# A minibinder against Culicoides CSON015031

The target is CSON015031, a protein from Culicoides biting midges, and the sequence used here may represent just one domain of it.

Target sequence: MCKKGLDFIKTVANYMMKTDGYDRLMKDVIFTAGGSGHATAELKVASEHLNRGGGLHGGFIATLIDQVTTIGLMTHPKNPSPGVSVDLQVSYLKGAREGDEIIIDAKTLKSGANLAFTVCTLTSKKDGSIIAQGNHTKFVGQGAPKAKDA

The site combines helices and loops. Helical residues Phe8, Thr11, Val12, Tyr15, Met16 and Met74 offer a largely nonpolar surface, with Lys4 and Lys18 adding positive charge. The loops contribute Thr19, a proline-rich stretch from His76 to Pro82, and a segment from Ala144 to Lys148.

Starting binder sequence: SDSDEEEEIDELMDIVVKILARMAKSDNPKEKLDEIFKEVKEELSEDQKEEHKLLDELSKALKRKGKSDDEMLFIILELLAKSIKAIRKRN

The predicted pose of the binder on its target:
Amino acid sequence: MCKKGLDFIKTVANYMMKTDGYDRLMKDVIFTAGGSGHATAELKVASEHLNRGGGLHGGFIATLIDQVTTIGLMTHPKNPSPGVSVDLQVSYLKGAREGDEIIIDAKTLKSGANLAFTVCTLTSKKDGSIIAQGNHTKFVGQGAPKAKDA
Amino acid sequence: SDSDEEEEIDELMDIVVKILARMAKSDNPKEKLDEIFKEVKEELSEDQKEEHKLLDELSKALKRKGKSDDEMLFIILELLAKSIKAIRKRN
């Protein structure tokens, strides 16, 4: 059953990449585990991911949290849903530099009738230090707006 | 039981995987939708009523003009979620 979740995640990610449904920088993200509302991915930081100061760009970190939590939610066992973002909150704790490998671990804490609550942590693969943490609340209720309304 | 329900949901997710994988291989998935749905439908038995219903709803929803590739993905996932809810209501 875990294999079905990872296969689903990789298929969705590949489709989104092929059709430009992702931010282009997501092409370097590799999913390593998933299912049951969870997704784990890895990224090796490259020059195109950096801000002007040479650190991992905060906007891209927000994109990583947004996209990986959404993909994890799509594997939710009771209600797989892409949802529509209500709130995205990010705490930036530590920089990352070109060549650093990071682990992106997203979890669905709860998926109710109308709202799903997800969390995501980015950690350094080298030493386990936390780079960023985020919360992503999504509307998953009946009648959620479609992409053309965004 | 919960394990039977999970197996039914896994089968619906597999249908979505098959559709998305074929769409990702095509340069223009909108033009290939009829072929893709025909191929996936031929892999189903007549007893797989929820899978057939999902395919029929997907075919109708995705053939409407003006759908971007992102909109098609969201429609597919929305209809998958609807089918899962229907399974849970029966069980």

This 91-residue minibinder meets the site with helices 1 and 4. Every structure and outcome described here is a computed prediction, untested by experiment. Each design is made from, and compared with, the best one so far, called the working design.

## K85R

K85R leaves predicted binding about the same. In binder helix 4, Lys85 only grazes the target's Asn79, whereas arginine forms a hydrogen bond with it. Elsewhere, binder Ser26 gains a backbone hydrogen bond to target Lys18 and binder Asp70 meets target Thr19, while binder Leu80 loses target Pro80. These changes bring no net benefit, and the starting sequence remains the working design.

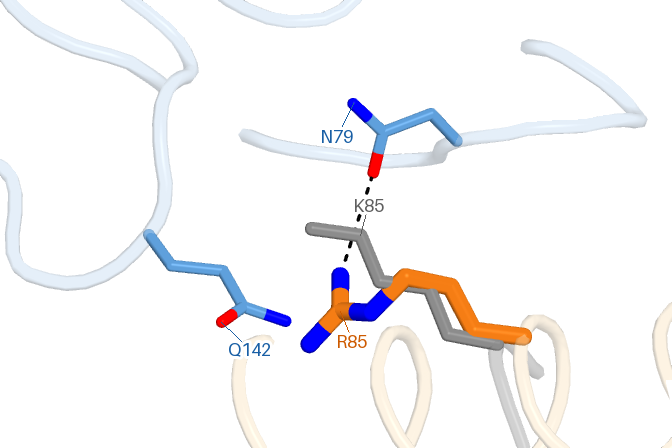
K85R beside target Asn79 and Gln142, with the old side chain in gray, the new one in orange and target residues in blue. Here and below, any dashes link polar atoms that lie close in one sampled model; only those that persist from model to model count as bonds in the text.

## A81Q

A81Q is disfavored by the calculation. Ala81, in binder helix 4, lightly brushes the target's Asn79 and Pro80, and glutamine makes a hydrogen bond to Asn79. That bond may not repay the cost of fitting a larger side chain against the loop. Alanine stays.

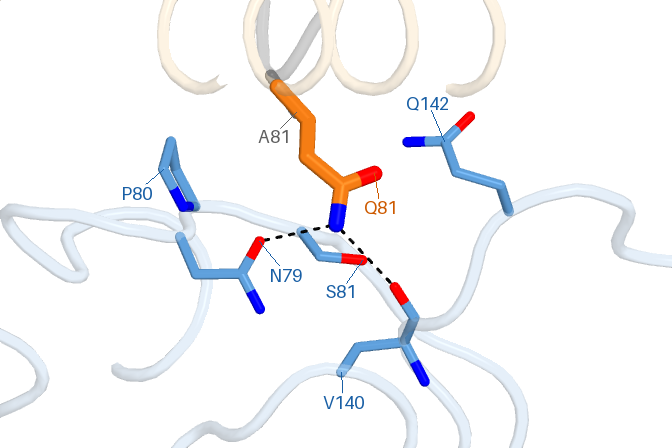
A81Q with target Asn79, Pro80, Ser81, Val140 and Gln142.

## M13Y

M13Y is predicted to boost binding. Met13, in binder helix 1, rests against the target's Phe8. Tyrosine keeps that contact and adds a hydrogen bond to the backbone of target Met74, although binder Leu80 loses touch with target Pro80. The gain plausibly comes from pairing a ring suited to the nonpolar surface with a hydroxyl that can reach the main chain. M13Y enters the working design.

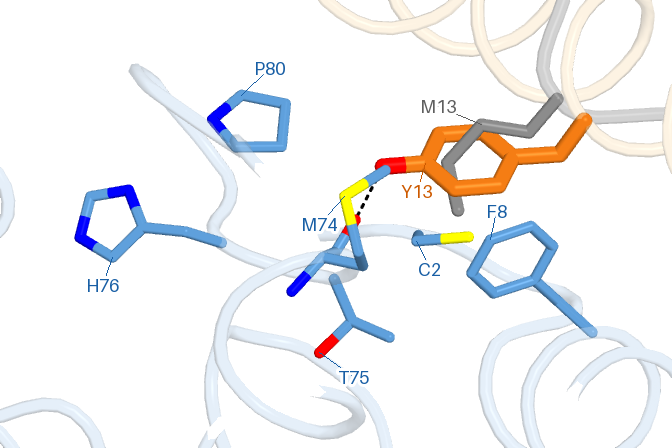
M13Y with target Cys2, Phe8, Met74, Thr75, His76 and Pro80.

## L77R

With L77R, the binder is far less likely to bind, by the model. Leu77, in binder helix 4, nestles among the target's Phe8, Met74 and Pro82. The arginine variant cannot be placed reliably on the target, so its contacts are unknown. Burying a charge among these nonpolar groups would probably be costly, and leucine is retained.

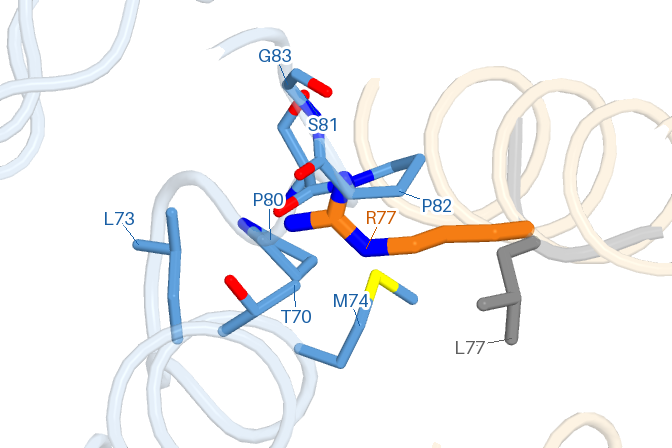
L77R, with the variant overlaid on the earlier design's pose, near target Thr70, Leu73, Met74 and Pro80 through Gly83.

## V16K

The calculation strongly disfavors V16K. Val16, in binder helix 1, makes only slight contact with the target's Phe8, yet lysine here leaves the model without a dependable binding arrangement. A long, charged side chain may disturb either the nonpolar interface or the binder's own packing. The mutation is dropped.

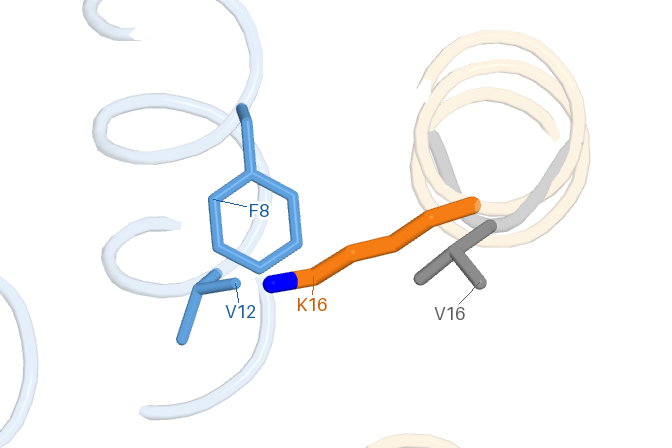
V16K near target Phe8 and Val12, with the variant superimposed on the earlier design's pose.

## A81I

A81I is predicted to bind worse. Both alanine and isoleucine at this helix 4 position touch the target's Pro80, but in the variant binder Leu77 loses target Pro82. Since polar glutamine and nonpolar isoleucine both fare worse than alanine, size is the likeliest common cause. Ala81 is kept.

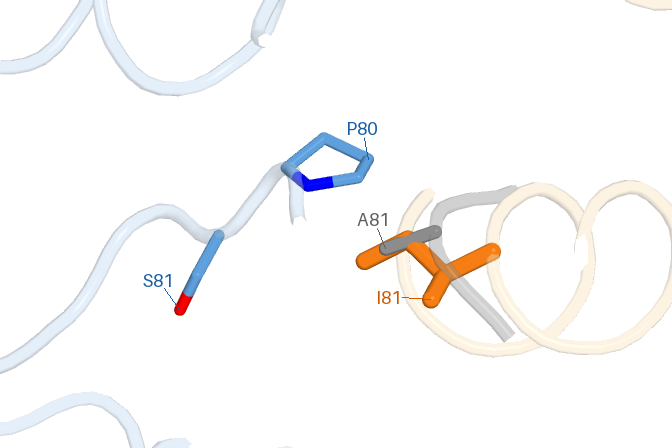
A81I beside target Pro80 and Ser81.

## E71P

E71P is computed to be highly unfavorable. Glu71, in binder helix 4, only skims the target's Ala147 and Lys148. Proline has no persistent target contact, and the binder adopts a different pose. Because proline lacks an amide hydrogen and restricts the backbone, distortion of the helix is a more plausible cause than the loss of such light contacts. The working design is unchanged.

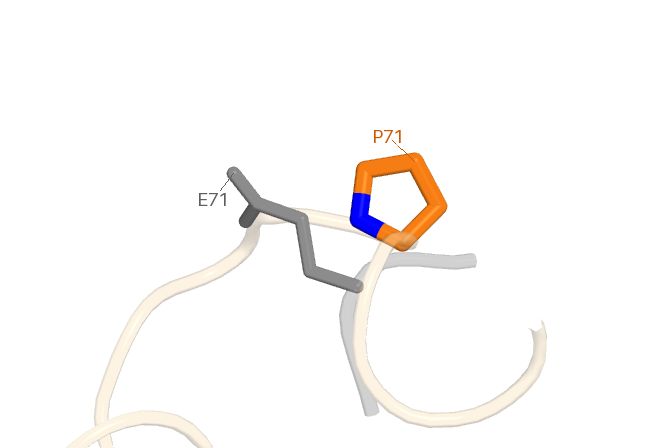
E71P, with the old binder overlaid on the new pose and no target residue close enough to be drawn.

## L20G + L77F

L20G + L77F is predicted to diminish binding sharply. Binder Leu20, in helix 1, lies against the target's Thr11 and Tyr15, while binder Leu77 contacts target Phe8, Met74 and Pro82. No trustworthy pose emerges for the double mutant. Glycine removes a nonpolar side chain and tends to destabilize helices, and phenylalanine may be too bulky for the leucine's place, but their effects cannot be separated. Both leucines remain.

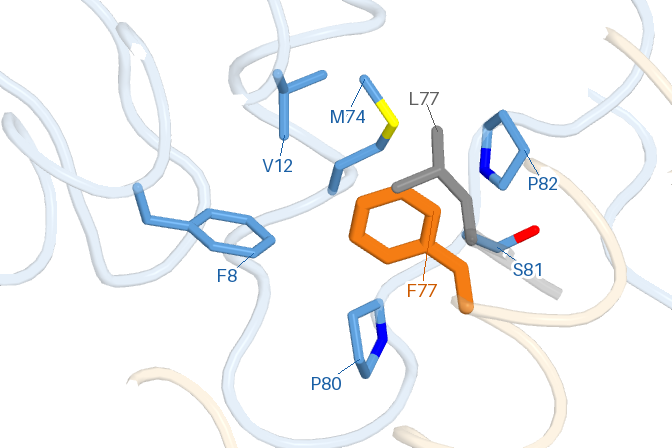
L77F with target Phe8, Val12, Met74, Pro80, Ser81 and Pro82.

## M23F + L73M

The model finds M23F + L73M much less likely to bind. In binder helix 1, Phe23 preserves methionine's contact with target Tyr15 and adds a backbone hydrogen bond to target Lys18. In helix 4, Met73 keeps leucine's contact with target Tyr15 but loses target Met16. Binder Phe74 also gains target Ala144. The fit around Tyr15 may suffer, but these modest shifts hardly explain so large a decline, and neither mutation can be singled out. Neither is adopted.

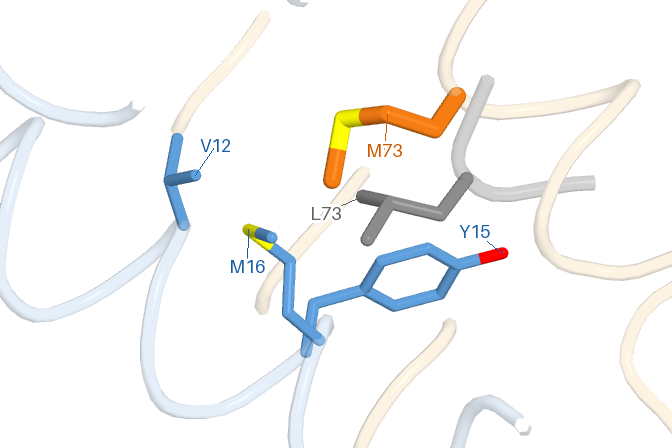
L73M beside target Val12, Tyr15 and Met16.

## V17Q

V17Q makes no appreciable difference to predicted binding. Val17, in binder helix 1, touches the target's Phe8 and Thr11, and glutamine keeps both while reaching Asp7. Binder Tyr13 gains contacts with target Thr75 and Pro80 and a hydrogen bond to the His76 backbone, while binder Leu77 loses target Phe8. The position appears to tolerate a polar group, but valine stays.

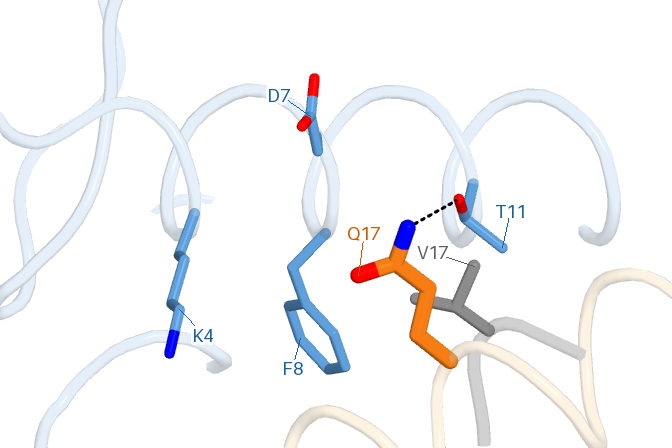
V17Q with target Lys4, Asp7, Phe8 and Thr11.

## D10W + L80V

D10W + L80V is computed to be unfavorable. In binder helix 1, Asp10 just reaches the target's Lys4, whereas tryptophan spreads across Met1, Lys4 and Gly5. In helix 4, shortening Leu80 to valine gives up contact with target Phe8. New surface at the edge may not compensate for lost packing nearer the center, though neither mutation is tested alone. The pair is set aside.

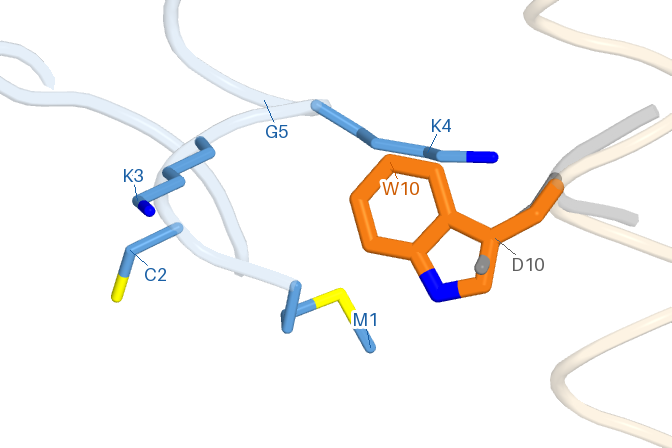
D10W beside the target residues from Met1 through Gly5.

## D69R + E78Y

D69R + E78Y is predicted to bind better. Both positions lie in binder helix 4. Asp69 makes a backbone hydrogen bond to target Tyr15 and touches Thr19. Arginine preserves these interactions and also lies against target Tyr15 and Lys18. Glu78 touches target Pro82, but Tyr78 makes no lasting contact with the target. Binder Asp70 and Phe74 gain target Thr19 and Ala144, respectively.

Arginine's long chain and flat guanidinium group suit an aromatic neighbor, and removing two acidic residues also changes the binder's charge. Either could contribute, and the credit belongs to the pair. Both mutations join M13Y in the working design.

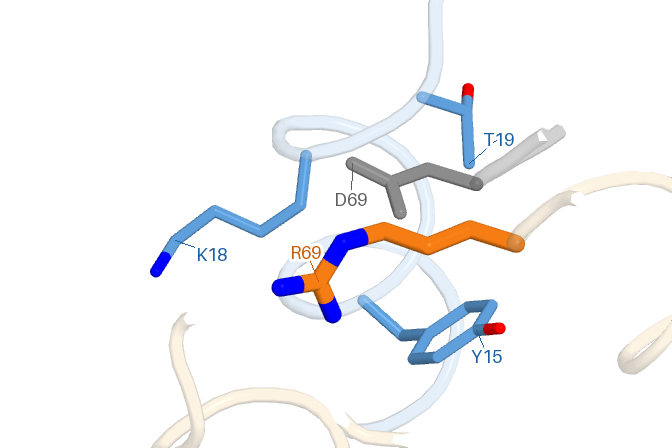
D69R with target Tyr15, Lys18 and Thr19.

## E71Q

The calculation is essentially indifferent to E71Q. Binder Glu71 now rests against target Lys146, a contact that glutamine does not sustain, while binder Tyr13 picks up a hydrogen bond to the backbone of target Met74. The charge at position 71 seems dispensable, which supports a backbone explanation for the proline result. Glutamate is retained.

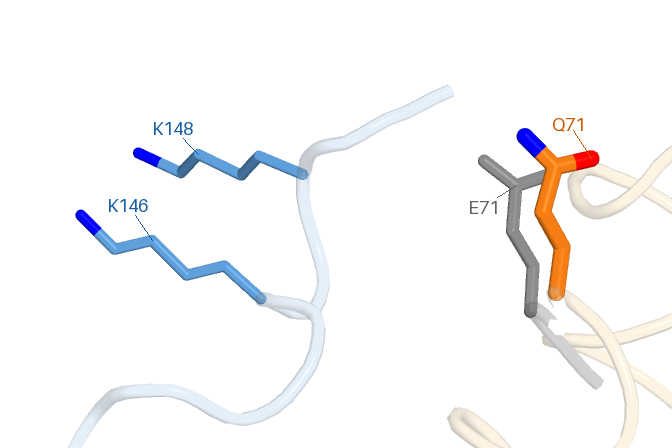
E71Q near target Lys146 and Lys148.

## D70W

D70W is predicted to diminish binding. Asp70, in binder helix 4, contacts the target's Thr19, whereas tryptophan contacts Pro82 instead. Aromatic rings often stack well on proline, but this exchange apparently does not make up for the lost contact or the added bulk. Aspartate stays.

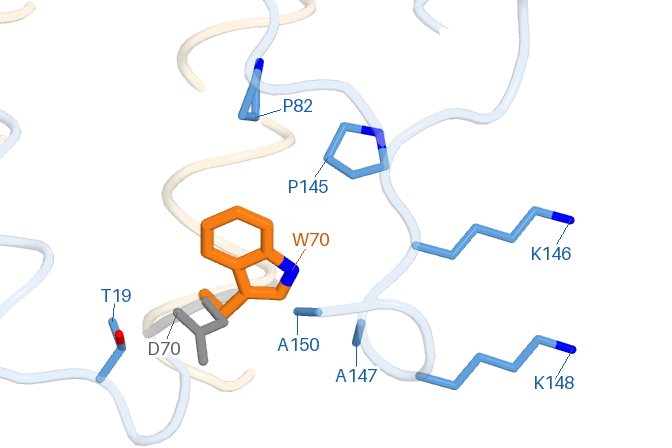
D70W with target Thr19, Pro82, Pro145 through Lys148, and Ala150.

## I9Y

I9Y is heavily disfavored by the calculation. Ile9, in binder helix 1, has no consistent target contact. Tyrosine reaches target Pro77, while binder Phe74 loses target Ala144. These contacts do not account for the size of the drop, and isoleucine may instead be supporting the binder's own fold. The mutation is not carried forward.

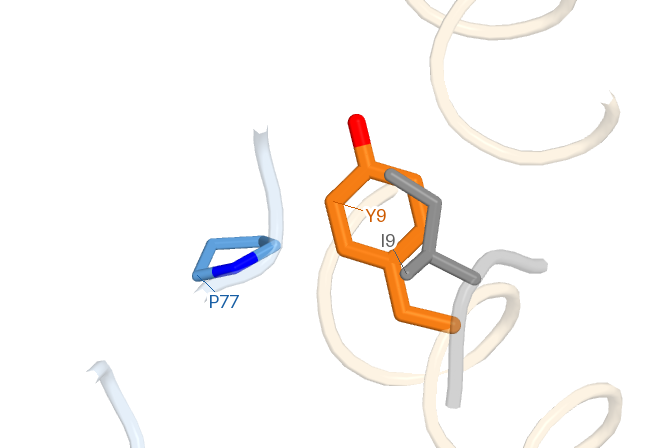
I9Y beside target Pro77.

## The resulting design

The best design overall is M13Y + D69R + E78Y. It is predicted to bind far better than the starting sequence, and its interface is modelled with confidence.

Final binder sequence: SDSDEEEEIDELYDIVVKILARMAKSDNPKEKLDEIFKEVKEELSEDQKEEHKLLDELSKALKRKGKSRDEMLFIILYLLAKSIKAIRKRN

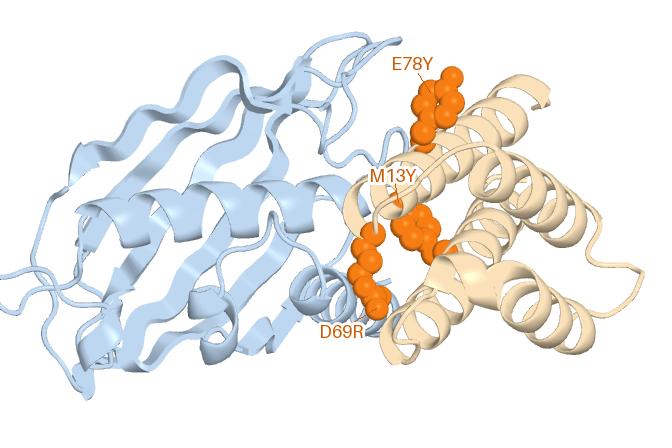
The whole final complex, with the target in pale blue, the binder in pale orange and side chains that differ from the start as orange spheres.

## What this target wants from a binder

The predictions favor nonpolar packing around the target's Phe8 and Tyr15. Binder Tyr13, Val16, Val17 and Leu77 surround Phe8, and Leu77 also reaches target Met74 and Pro82. Tyrosine is preferred to methionine at binder position 13, probably because it adds a hydrogen bond to the target backbone, at His76 in the final model. Binder Leu20, Met23, Ala24 and Leu73 cover Tyr15, joined by Arg69, which is favored in combination with Tyr78.

Along the target's proline-rich loop, binder Phe74 meets Pro82, and binder Leu80, Ala81 and Ile84 meet Pro80, with position 81 best kept small. At the edges, binder Asp14 forms a salt bridge with target Lys4 and binder Arg88 hydrogen-bonds to the backbone of target Pro77, although neither is varied here. Glutamine at binder position 17 or 71 and arginine at 85 are tolerated without predicted gain.

The calculations argue against positive charge at binder positions 16 and 77, proline at 71, and large aromatic rings at 9 and 70. They also favor preserving the aliphatic side chains around Phe8 and Tyr15, since added contacts at the rim do not by themselves improve predicted binding.